# A Minibinder for a Psyllid Platelet-Activating Factor Acetylhydrolase Subunit

An exposed β-strand among hydrophobic side chains poses a double problem: a partner must satisfy the backbone's hydrogen bonds and cover the nonpolar surface, while accommodating the charged residues at the rim. Such a site occurs on the platelet-activating factor acetylhydrolase IB subunit beta-like protein from Psyllidae, whose sequence here may represent a single domain.

Target: MSQHEQHLLLAKESEPDVIFIGDTVLNYLGQTQTWRELFEPLHCINFSIGFEKIQNTLWRIEDGILDNIKPKVVVILVGSNNVSDSPENIADGIIELVRVVQSKLPSAYIVLTELLPRGRNRNPLWEKFFAVNKLLK

Starting binder, 78 residues: SSEKIKKLAKELEKEAKEKFGLSENISVSMEPKEFDDGIEVLLISVEDDDDDDDDIYYFLVFFAASFIKKFLKDKKKN

Folding the sequences together gives this model.
């Protein structure tokens, strides 16, 4: 059973107050003792799947992971794997994802995290993420 | 509303910087942002001049948990 299929089943059987939608960074968070100590008591479900691009995450939402839940808060961090896209296309994709989430969950409050720095030194990917974050502001 | 969220976010930002000892080279802000179609998000921005600093990760984790906990508590009162 794929992670997405597991998430679909979990969404049908749970009443989360908080969900996380993301890719590699948020998926890693969900595997930590910190997650178990800080987020599980808040009735959180982590729908993040590693290595996804924004379009993969949009497809999962359209396939129904949000259809049977009414969370109060949605935490979003996506776009870190869209490395071949322009900063403008990444920002537009992030904003589109926010719009789709809000449309499916009209009562939820959305917490959107900017792209986090990647790599030890300034490099073209770092500059791309900085440009995306400037467009999100 | 939006002003209450801004105040809460600012208080949590200060607490997290003090608790985790974040360096002065890390810039963190948490502000309500309204997109053109009227959708409001809480936008978390982190800028760090240090290219090997796990403190950003721990700050985000602590802040998210604390903000969510307080936000859910306020929702119960309303």
């Amino acid at each position: 059973m794929s992670q997405h299929e597991q998430h679909l089943l979990l969404a049908k059987e749970s009443e989360p107050d908080v969900i996380f939608i993301g890719d590699t960074v948020l998926n890693y968070l969900g595997q930590t003792q910190t997650w178990r100590e800080l987020f599980e008591p808040l009735h959180c479900i982590n729908f993040s799947i590693g290595f996804e691009k924004i379009q993969n995450t949009l497809w999962r939402i359209e396939d129904g992971i949000l259809d049977n839940i009414k969370p109060k808060v949605v935490v979003i961090l996506v776009g870190s794997n869209n490395v071949s896209d322009s900063p403008e296309n990444i920002a537009d994709g992030i904003i589109e994802l926010v719009r789709v989430v809000q449309s499916k969950l009209p009562s939820a409050y959305i917490v959107l995290t900017e792209l986090l720095p990647r790599g030890r030194n300034r490099n073209p990917l770092w500059e791309k993420f900085f440009a995306v974050n400037k467009l999100l502001k | 509303s939006s002003e209450k969220i801004k105040k809460l976010a600012k208080e949590l930002e200060k607490e997290a910087k003090e608790k985790f000892g974040l360096s002065e080279n890390i810039s963190v802000s948490m502000e309500p942002k309204e997109f053109d179609d009227g959708i409001e998000v809480l936008l978390i921005s982190v800028e760090d001049d240090d290219d090997d600093d796990d403190d950003i990760y721990y700050f985000l984790v602590f802040f998210a948990a604390s903000f969510i906990k307080k936000f859910l508590k306020d929702k119960k009162k309303n």

All structures and binding outcomes described here come from computation, not experiment.

The binder's second strand pairs with the target's backbone at Ile110, Leu112 and Glu114, and its second helix lies across the neighboring hydrophobic surface. Each round makes a pair of mutations in the working design, the best so far, and is judged against it. Mutations are always in the binder.

## The second helix and the strands

Round 1 introduces Asp53Glu and Phe71Tyr. Our model suggests that they leave recognition of the target about the same, and they are not kept. Where Asp53 has no stable contact, the longer glutamate reaches target Arg118 and hydrogen-bonds to the Gly119 backbone. Tyr71 rests on target Val73 and Tyr109, just as phenylalanine does. Additional contacts need not mean a better prediction.

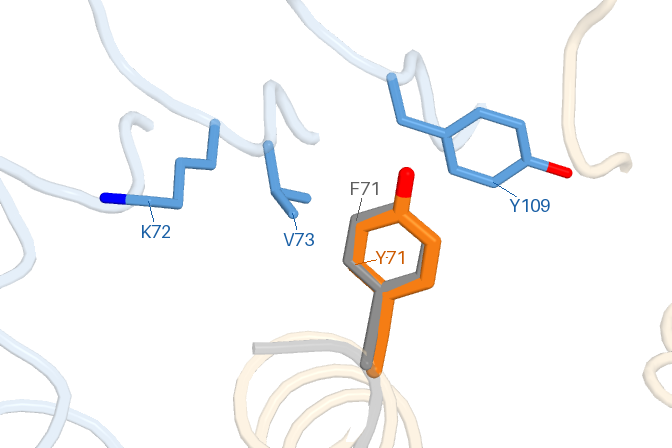
Phe71Tyr near target Lys72, Val73 and Tyr109, with the old side chain gray, the new one orange and target residues blue. Only one of the repeated predictions is pictured each time, with dashes for its possible hydrogen bonds; only those that persist from model to model count as bonds in the text.

In round 2, Asp37Leu with Ile39Leu appears detrimental to predicted binding and is set aside. Asp37, in a loop, forms a salt bridge with target Arg99, whereas leucine finds no lasting partner. Leu39 keeps isoleucine's contacts with target Arg99 and Gln102 and adds Val98. Losing the charge pair is the likelier cost, though the mutations are not tested separately.

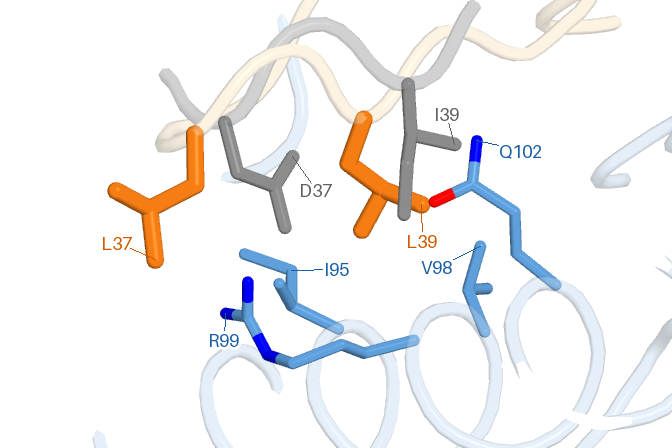
Asp37Leu and Ile39Leu beside target Val98, Arg99 and Gln102.

Round 3 makes Ser45Val and Leu72Met. On this prediction, binding would be weaker, so neither is retained. Valine touches target Glu114 and Lys137 but lacks the hydroxyl with which Ser45 hydrogen-bonds to Glu114. Met72 meets target Asp17 and Lys72, as leucine does. Binder Glu40 also loses its hold on target Tyr109, so the penalty may have several sources.

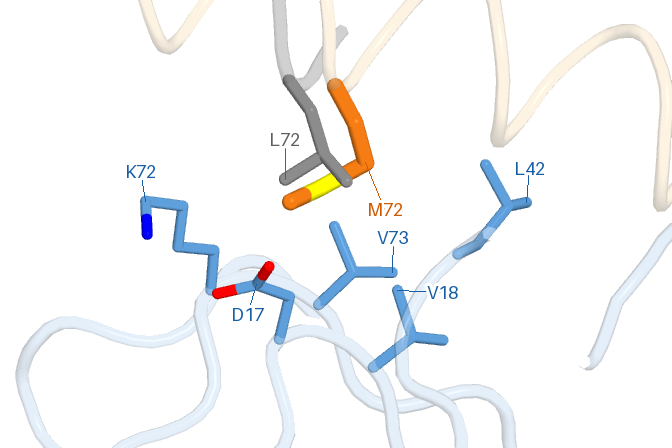
Leu72Met near target Asp17, Val18 and Lys72.

Phe35Leu and Val41Ile, placed in the working design in round 4, leave predicted binding about where it was and are not adopted. On the first strand, Phe35 covers target Ile95 and Val98, while leucine reaches only Ile95. Ile41 preserves valine's packing against target Ile110 and Leu112. Both positions seem to tolerate some hydrophobic exchange.

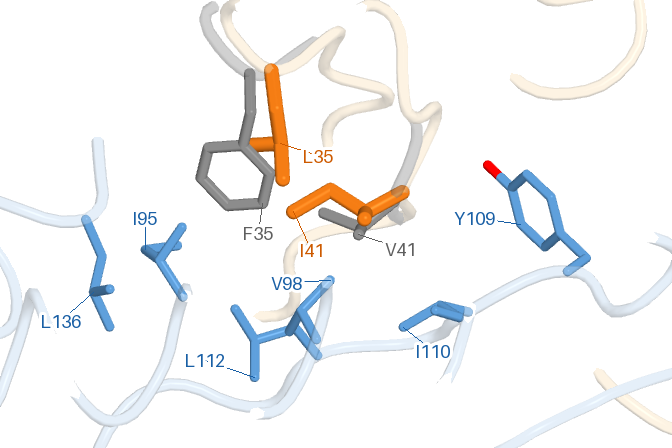
Phe35Leu and Val41Ile among target Ile95, Val98, Ile110 and Leu112.

## The hydrophobic floor and its margins

Round 5 brings Lys33Ile and Ala64Ile. Our model suggests that they enhance recognition, and both enter the working design. Position 33 gives up contact with target Lys137 and only grazes Leu136. On the second helix, Ala64 touches just target Phe39, but isoleucine also reaches Phe20 and Val75. Filling this nonpolar space is the most plausible source of the gain.

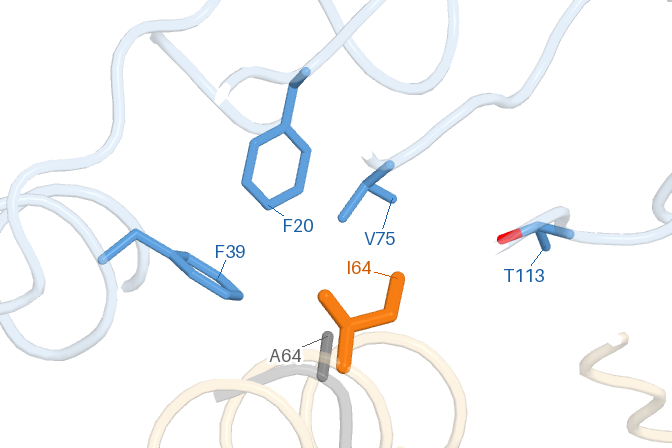
Ala64Ile against target Phe20, Phe39 and Val75.

In round 6, Asp51Gln with Lys69Gln appears inconsequential for computed binding, and the working design stands. Loop residue 51 trades a hydrogen bond to the backbone of target Arg120 for contact with Asn121. Gln69 settles against target Leu42, which lysine only brushes. These peripheral changes may be minor, or may cancel.

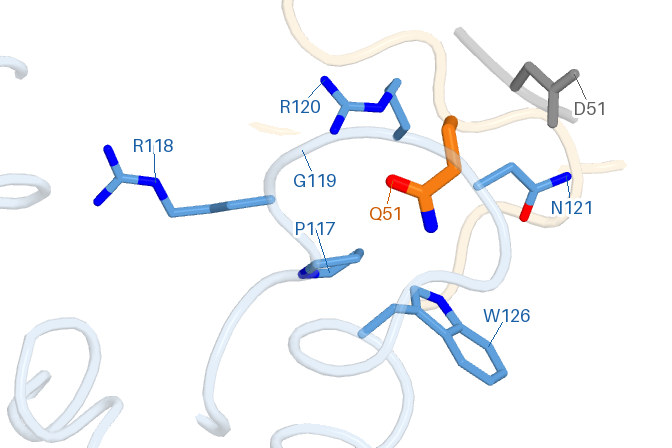
Asp51Gln beside target Arg120 and Asn121.

Round 7 combines Val41Thr with Asp53Glu. The prediction is for weaker binding, and the pair is dropped. Threonine resembles valine in shape but puts a hydroxyl among nonpolar groups, keeping target Ile110 and losing Leu112. Since isoleucine is tolerated here, polarity is a reasonable suspect. However, Asp53 now forms a salt bridge with target Arg118, which glutamate forfeits while keeping the hydrogen bond to Gly119.

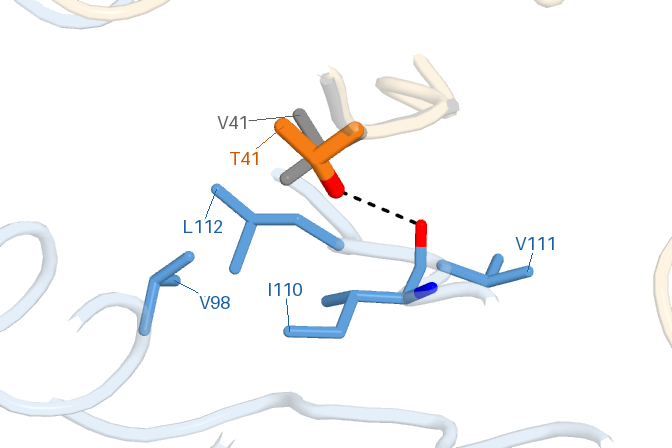
Val41Thr beside target Ile110 and Leu112.

Round 8 places Ile5Met and Phe71Tyr in the working design. They shift predicted binding favorably and are carried forward. Met5, on the first helix, contacts target Tyr109 as isoleucine does, and Tyr71 keeps phenylalanine's partners, Val73 and Tyr109. Binder Phe67 gains contact with target Val73. The contacts explain little, although flexible methionine might fit the tyrosine ring better.

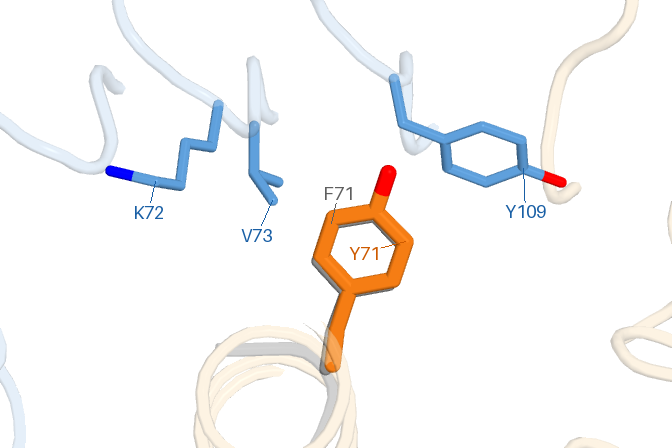
Phe71Tyr alongside target Val73 and Tyr109.

## The loop rim and the paired strand

Round 9 tries Glu47Phe and Tyr57His. Our model suggests little effect on recognition, and neither is kept. Glu47 scarcely meets target Phe130, whereas phenylalanine lies against Trp126. The smaller, more polar histidine loses Tyr57's contact with target Leu29. A gain in the loop may offset a loss on the helix.

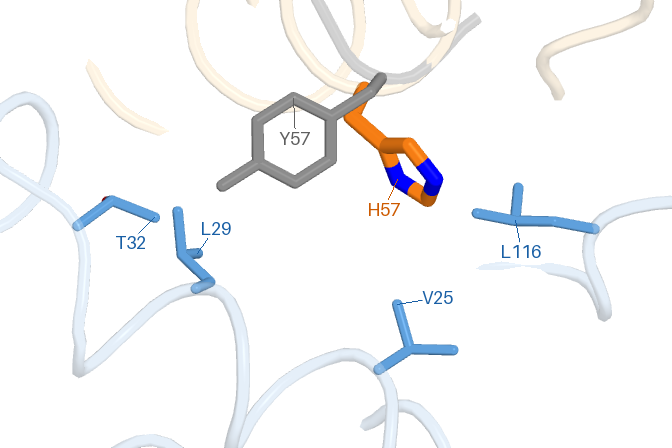
Tyr57His near target Val25, Leu29 and Leu116.

In round 10, Asp49Pro with Asp53Glu appears beneficial to predicted binding, and both join the working design. Neither aspartate has a stable partner in the preceding model. Proline lays its nonpolar ring against target Trp126 and may stiffen the binder's loop, while Glu53 hydrogen-bonds to the backbone of target Gly119. Because Asp53Glu also accompanies neutral and unfavorable outcomes, proline is the more likely contributor.

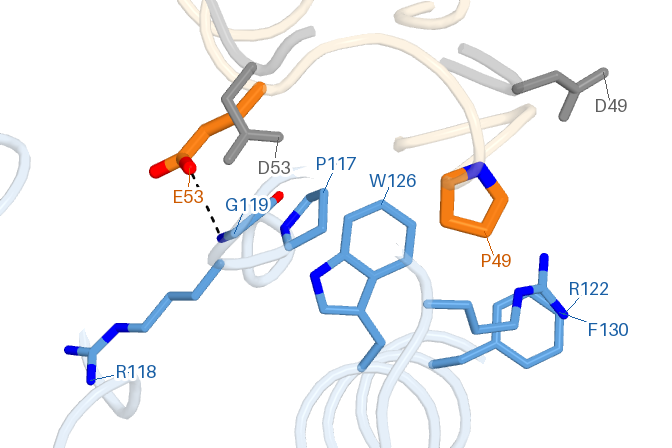
Asp49Pro and Asp53Glu near target Gly119, Trp126 and Phe130.

Round 11 makes Ile39Tyr and Leu60Ala. On this prediction, binding would be much weaker, and both are discarded. The bulky tyrosine keeps target Gln102 but leaves Arg99 for Ile110. Alanine touches target Leu116 but loses leucine's contact with Thr113, probably leaving a gap beneath the helix. Binder Val46 also loses its backbone hydrogen bond to target Glu114, and Pro49 leaves Trp126, suggesting a wider disturbance.

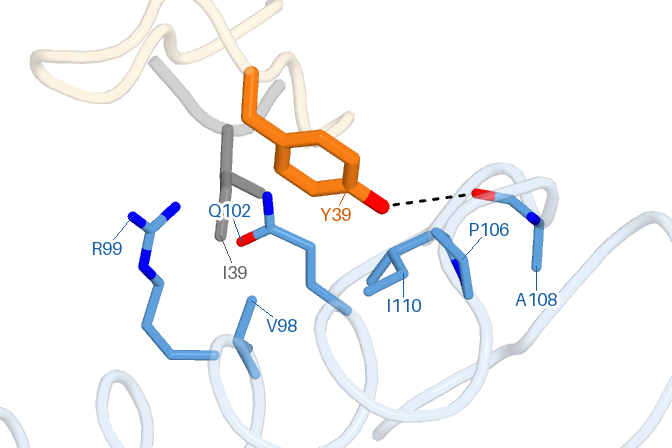
Ile39Tyr among target Arg99, Gln102 and Ile110.

Phe35Ile and Val46Tyr, introduced in round 12, move predicted binding in a favorable direction and are retained. Ile35 keeps target Val98 but releases Ile95. On the paired strand, Tyr46 preserves valine's backbone bond to target Glu114 and contact with Pro117. It adds packing on Leu116 and hydrogen bonds to Asn133 and the Leu115 backbone. A ring tipped with a hydroxyl suits this mixed surface and probably drives the gain. Meanwhile, the salt bridge to target Arg99 passes from binder Asp37 to Asp36.

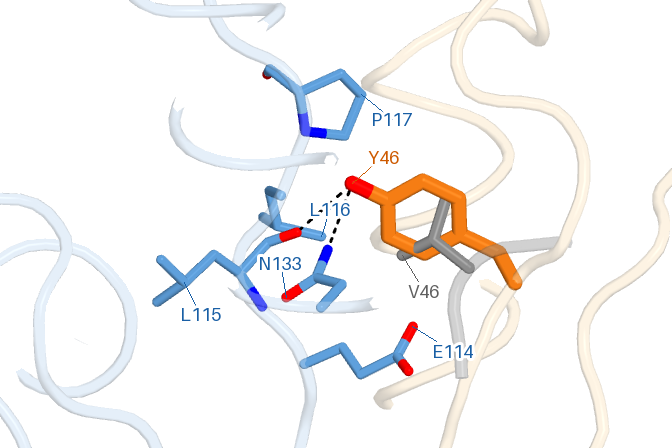
Val46Tyr among target Leu115, Leu116, Pro117 and Asn133.

## The helical face and the target strand

Round 13 pairs Met5Ile with Asp52Ser. Our model suggests that they severely hinder recognition, so the working design is unchanged. Isoleucine still meets target Tyr109, and Ser52 just skims target Arg120, where aspartate has no stable contact. Elsewhere, the second helix loses contacts with target Val18, Leu38 and Leu116. The result agrees with a preference for methionine, but the local contacts do not explain its size.

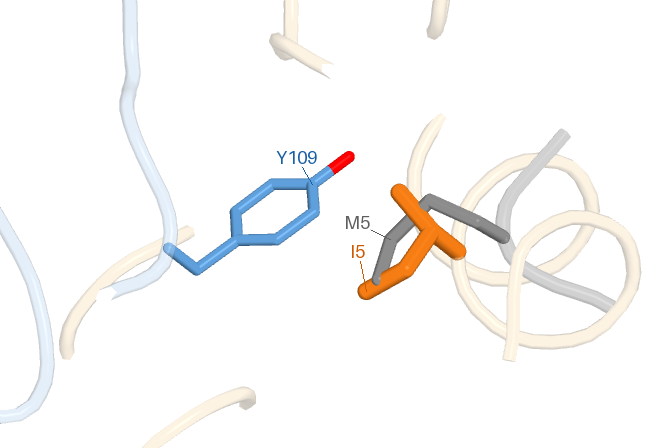
Met5Ile beside target Tyr109.

In round 14, Tyr57Phe with Lys69Arg appears strongly detrimental to predicted binding and is rejected. Tyr57 lies on target Val25 and Leu116; phenylalanine keeps Val25 but leaves Leu116 for Tyr28 and Leu29. Arginine makes only glancing contact with target Leu42, against which Lys69 now rests. Binder Tyr46 also loses its hydrogen bond to target Asn133. Since histidine at 57 is tolerated earlier, tyrosine itself cannot be called essential.

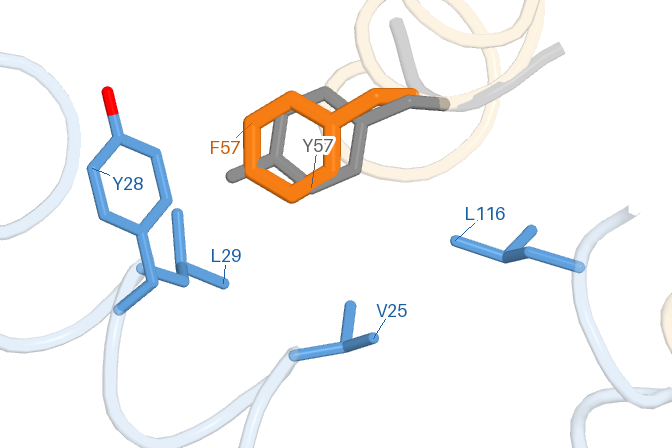
Tyr57Phe among target Val25, Tyr28, Leu29 and Leu116.

Round 15 makes Glu40Ile and Asp52Ser. Binding is predicted to be far weaker, and neither is kept. Glu40 packs against target Tyr109 and hydrogen-bonds to it, whereas isoleucine does neither and merely brushes Gln102. Binder Met5 loses Tyr109 too, and the bond from Tyr46 to target Asn133 disappears. Residue 52 has no stable contact in either form, yet Asp52Ser features in both this decline and round 13, so it may share the blame.

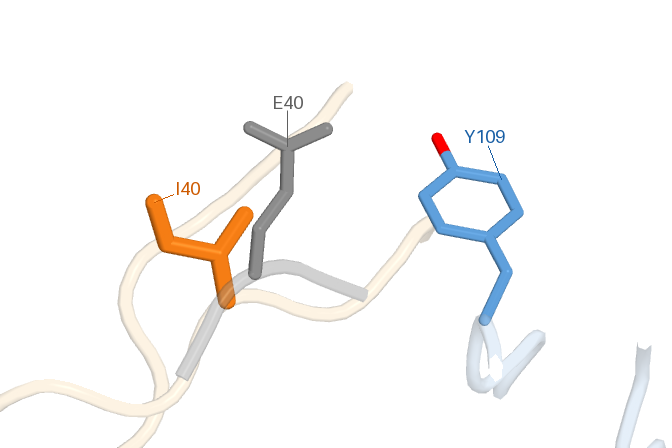
Glu40Ile beside target Tyr109.

Asp36Glu and Ile44Val, placed in the working design in round 16, shift predicted binding sharply for the worse and are dropped. Glu36 preserves the salt bridge to target Arg99 but loses aspartate's contact with Ile95. Val44 keeps the backbone bonds to target Leu112 and Glu114 but, a carbon shorter than isoleucine, no longer reaches Val111. Intact strand pairing seems insufficient without the accompanying side-chain packing.

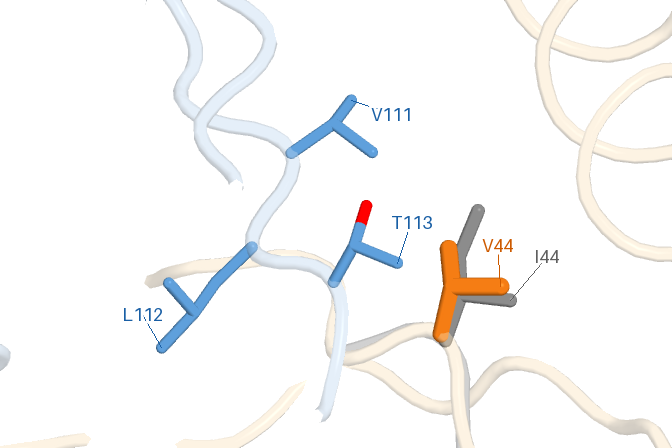
Ile44Val opposite target Val111, Leu112 and Thr113.

Round 17 introduces Glu53Ala and Ile68Val. Our model suggests that they hinder recognition, and they are not adopted. Alanine maintains glutamate's contact with target Pro117. Val68 keeps target Val18 and Leu42 but loses isoleucine's reach to Phe20 and Phe39. An underfilled hydrophobic floor is the likely cause, despite a new salt bridge between binder Asp48 and target Arg122.

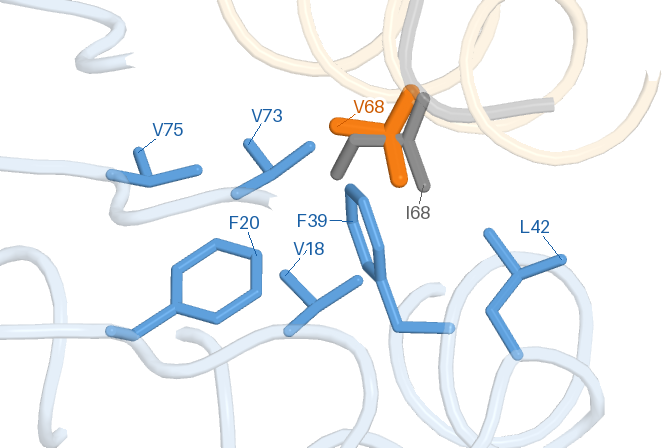
Ile68Val among target Val18, Phe20, Phe39 and Leu42.

## What the site asks of a binder

The best design is the one from round 12, carrying Ile5Met, Lys33Ile, Phe35Ile, Val46Tyr, Asp49Pro, Asp53Glu, Ala64Ile and Phe71Tyr. It is predicted to bind far better than the starting design, and its interface is modelled with confidence.

Final binder: SSEKMKKLAKELEKEAKEKFGLSENISVSMEPIEIDDGIEVLLISYEDPDDDEDDIYYFLVFFIASFIKKYLKDKKKN

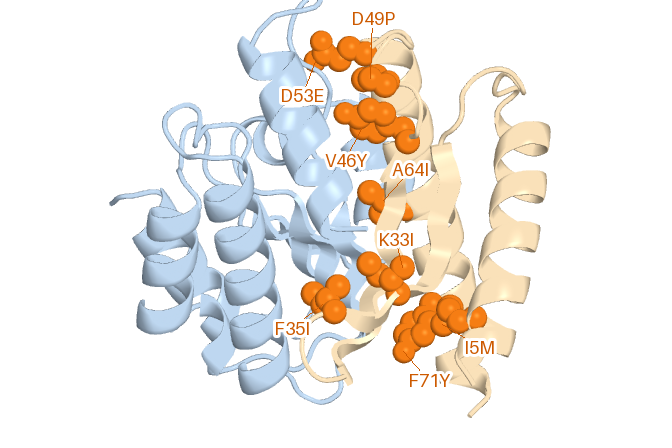
The final complex, with the target pale blue, the binder pale orange and side chains that differ from the start shown as orange spheres.

Because the mutations come in pairs, individual preferences remain inferences. The predictions favor a binder strand paired with target Ile110, Leu112 and Glu114, carrying valine or isoleucine at 41, isoleucine at 44 and tyrosine at 46 for both packing and hydrogen bonding. On the helix, they favor substantial aliphatic side chains: Leu60 against target Thr113 and Leu116, and Ile64 and Ile68 against Phe20 and Phe39.

At the rim, the favored binder surrounds target Tyr109 with Met5, Glu40 and an aromatic residue at 71, offers an aspartate to target Arg99, and sets Pro49 against target Trp126. The predictions weigh against shrinking binder positions 44, 60 or 68, making 41 polar, putting a bulky ring at 39, changing Asp52 to serine, or replacing the polar partners of the target's rim with hydrocarbon.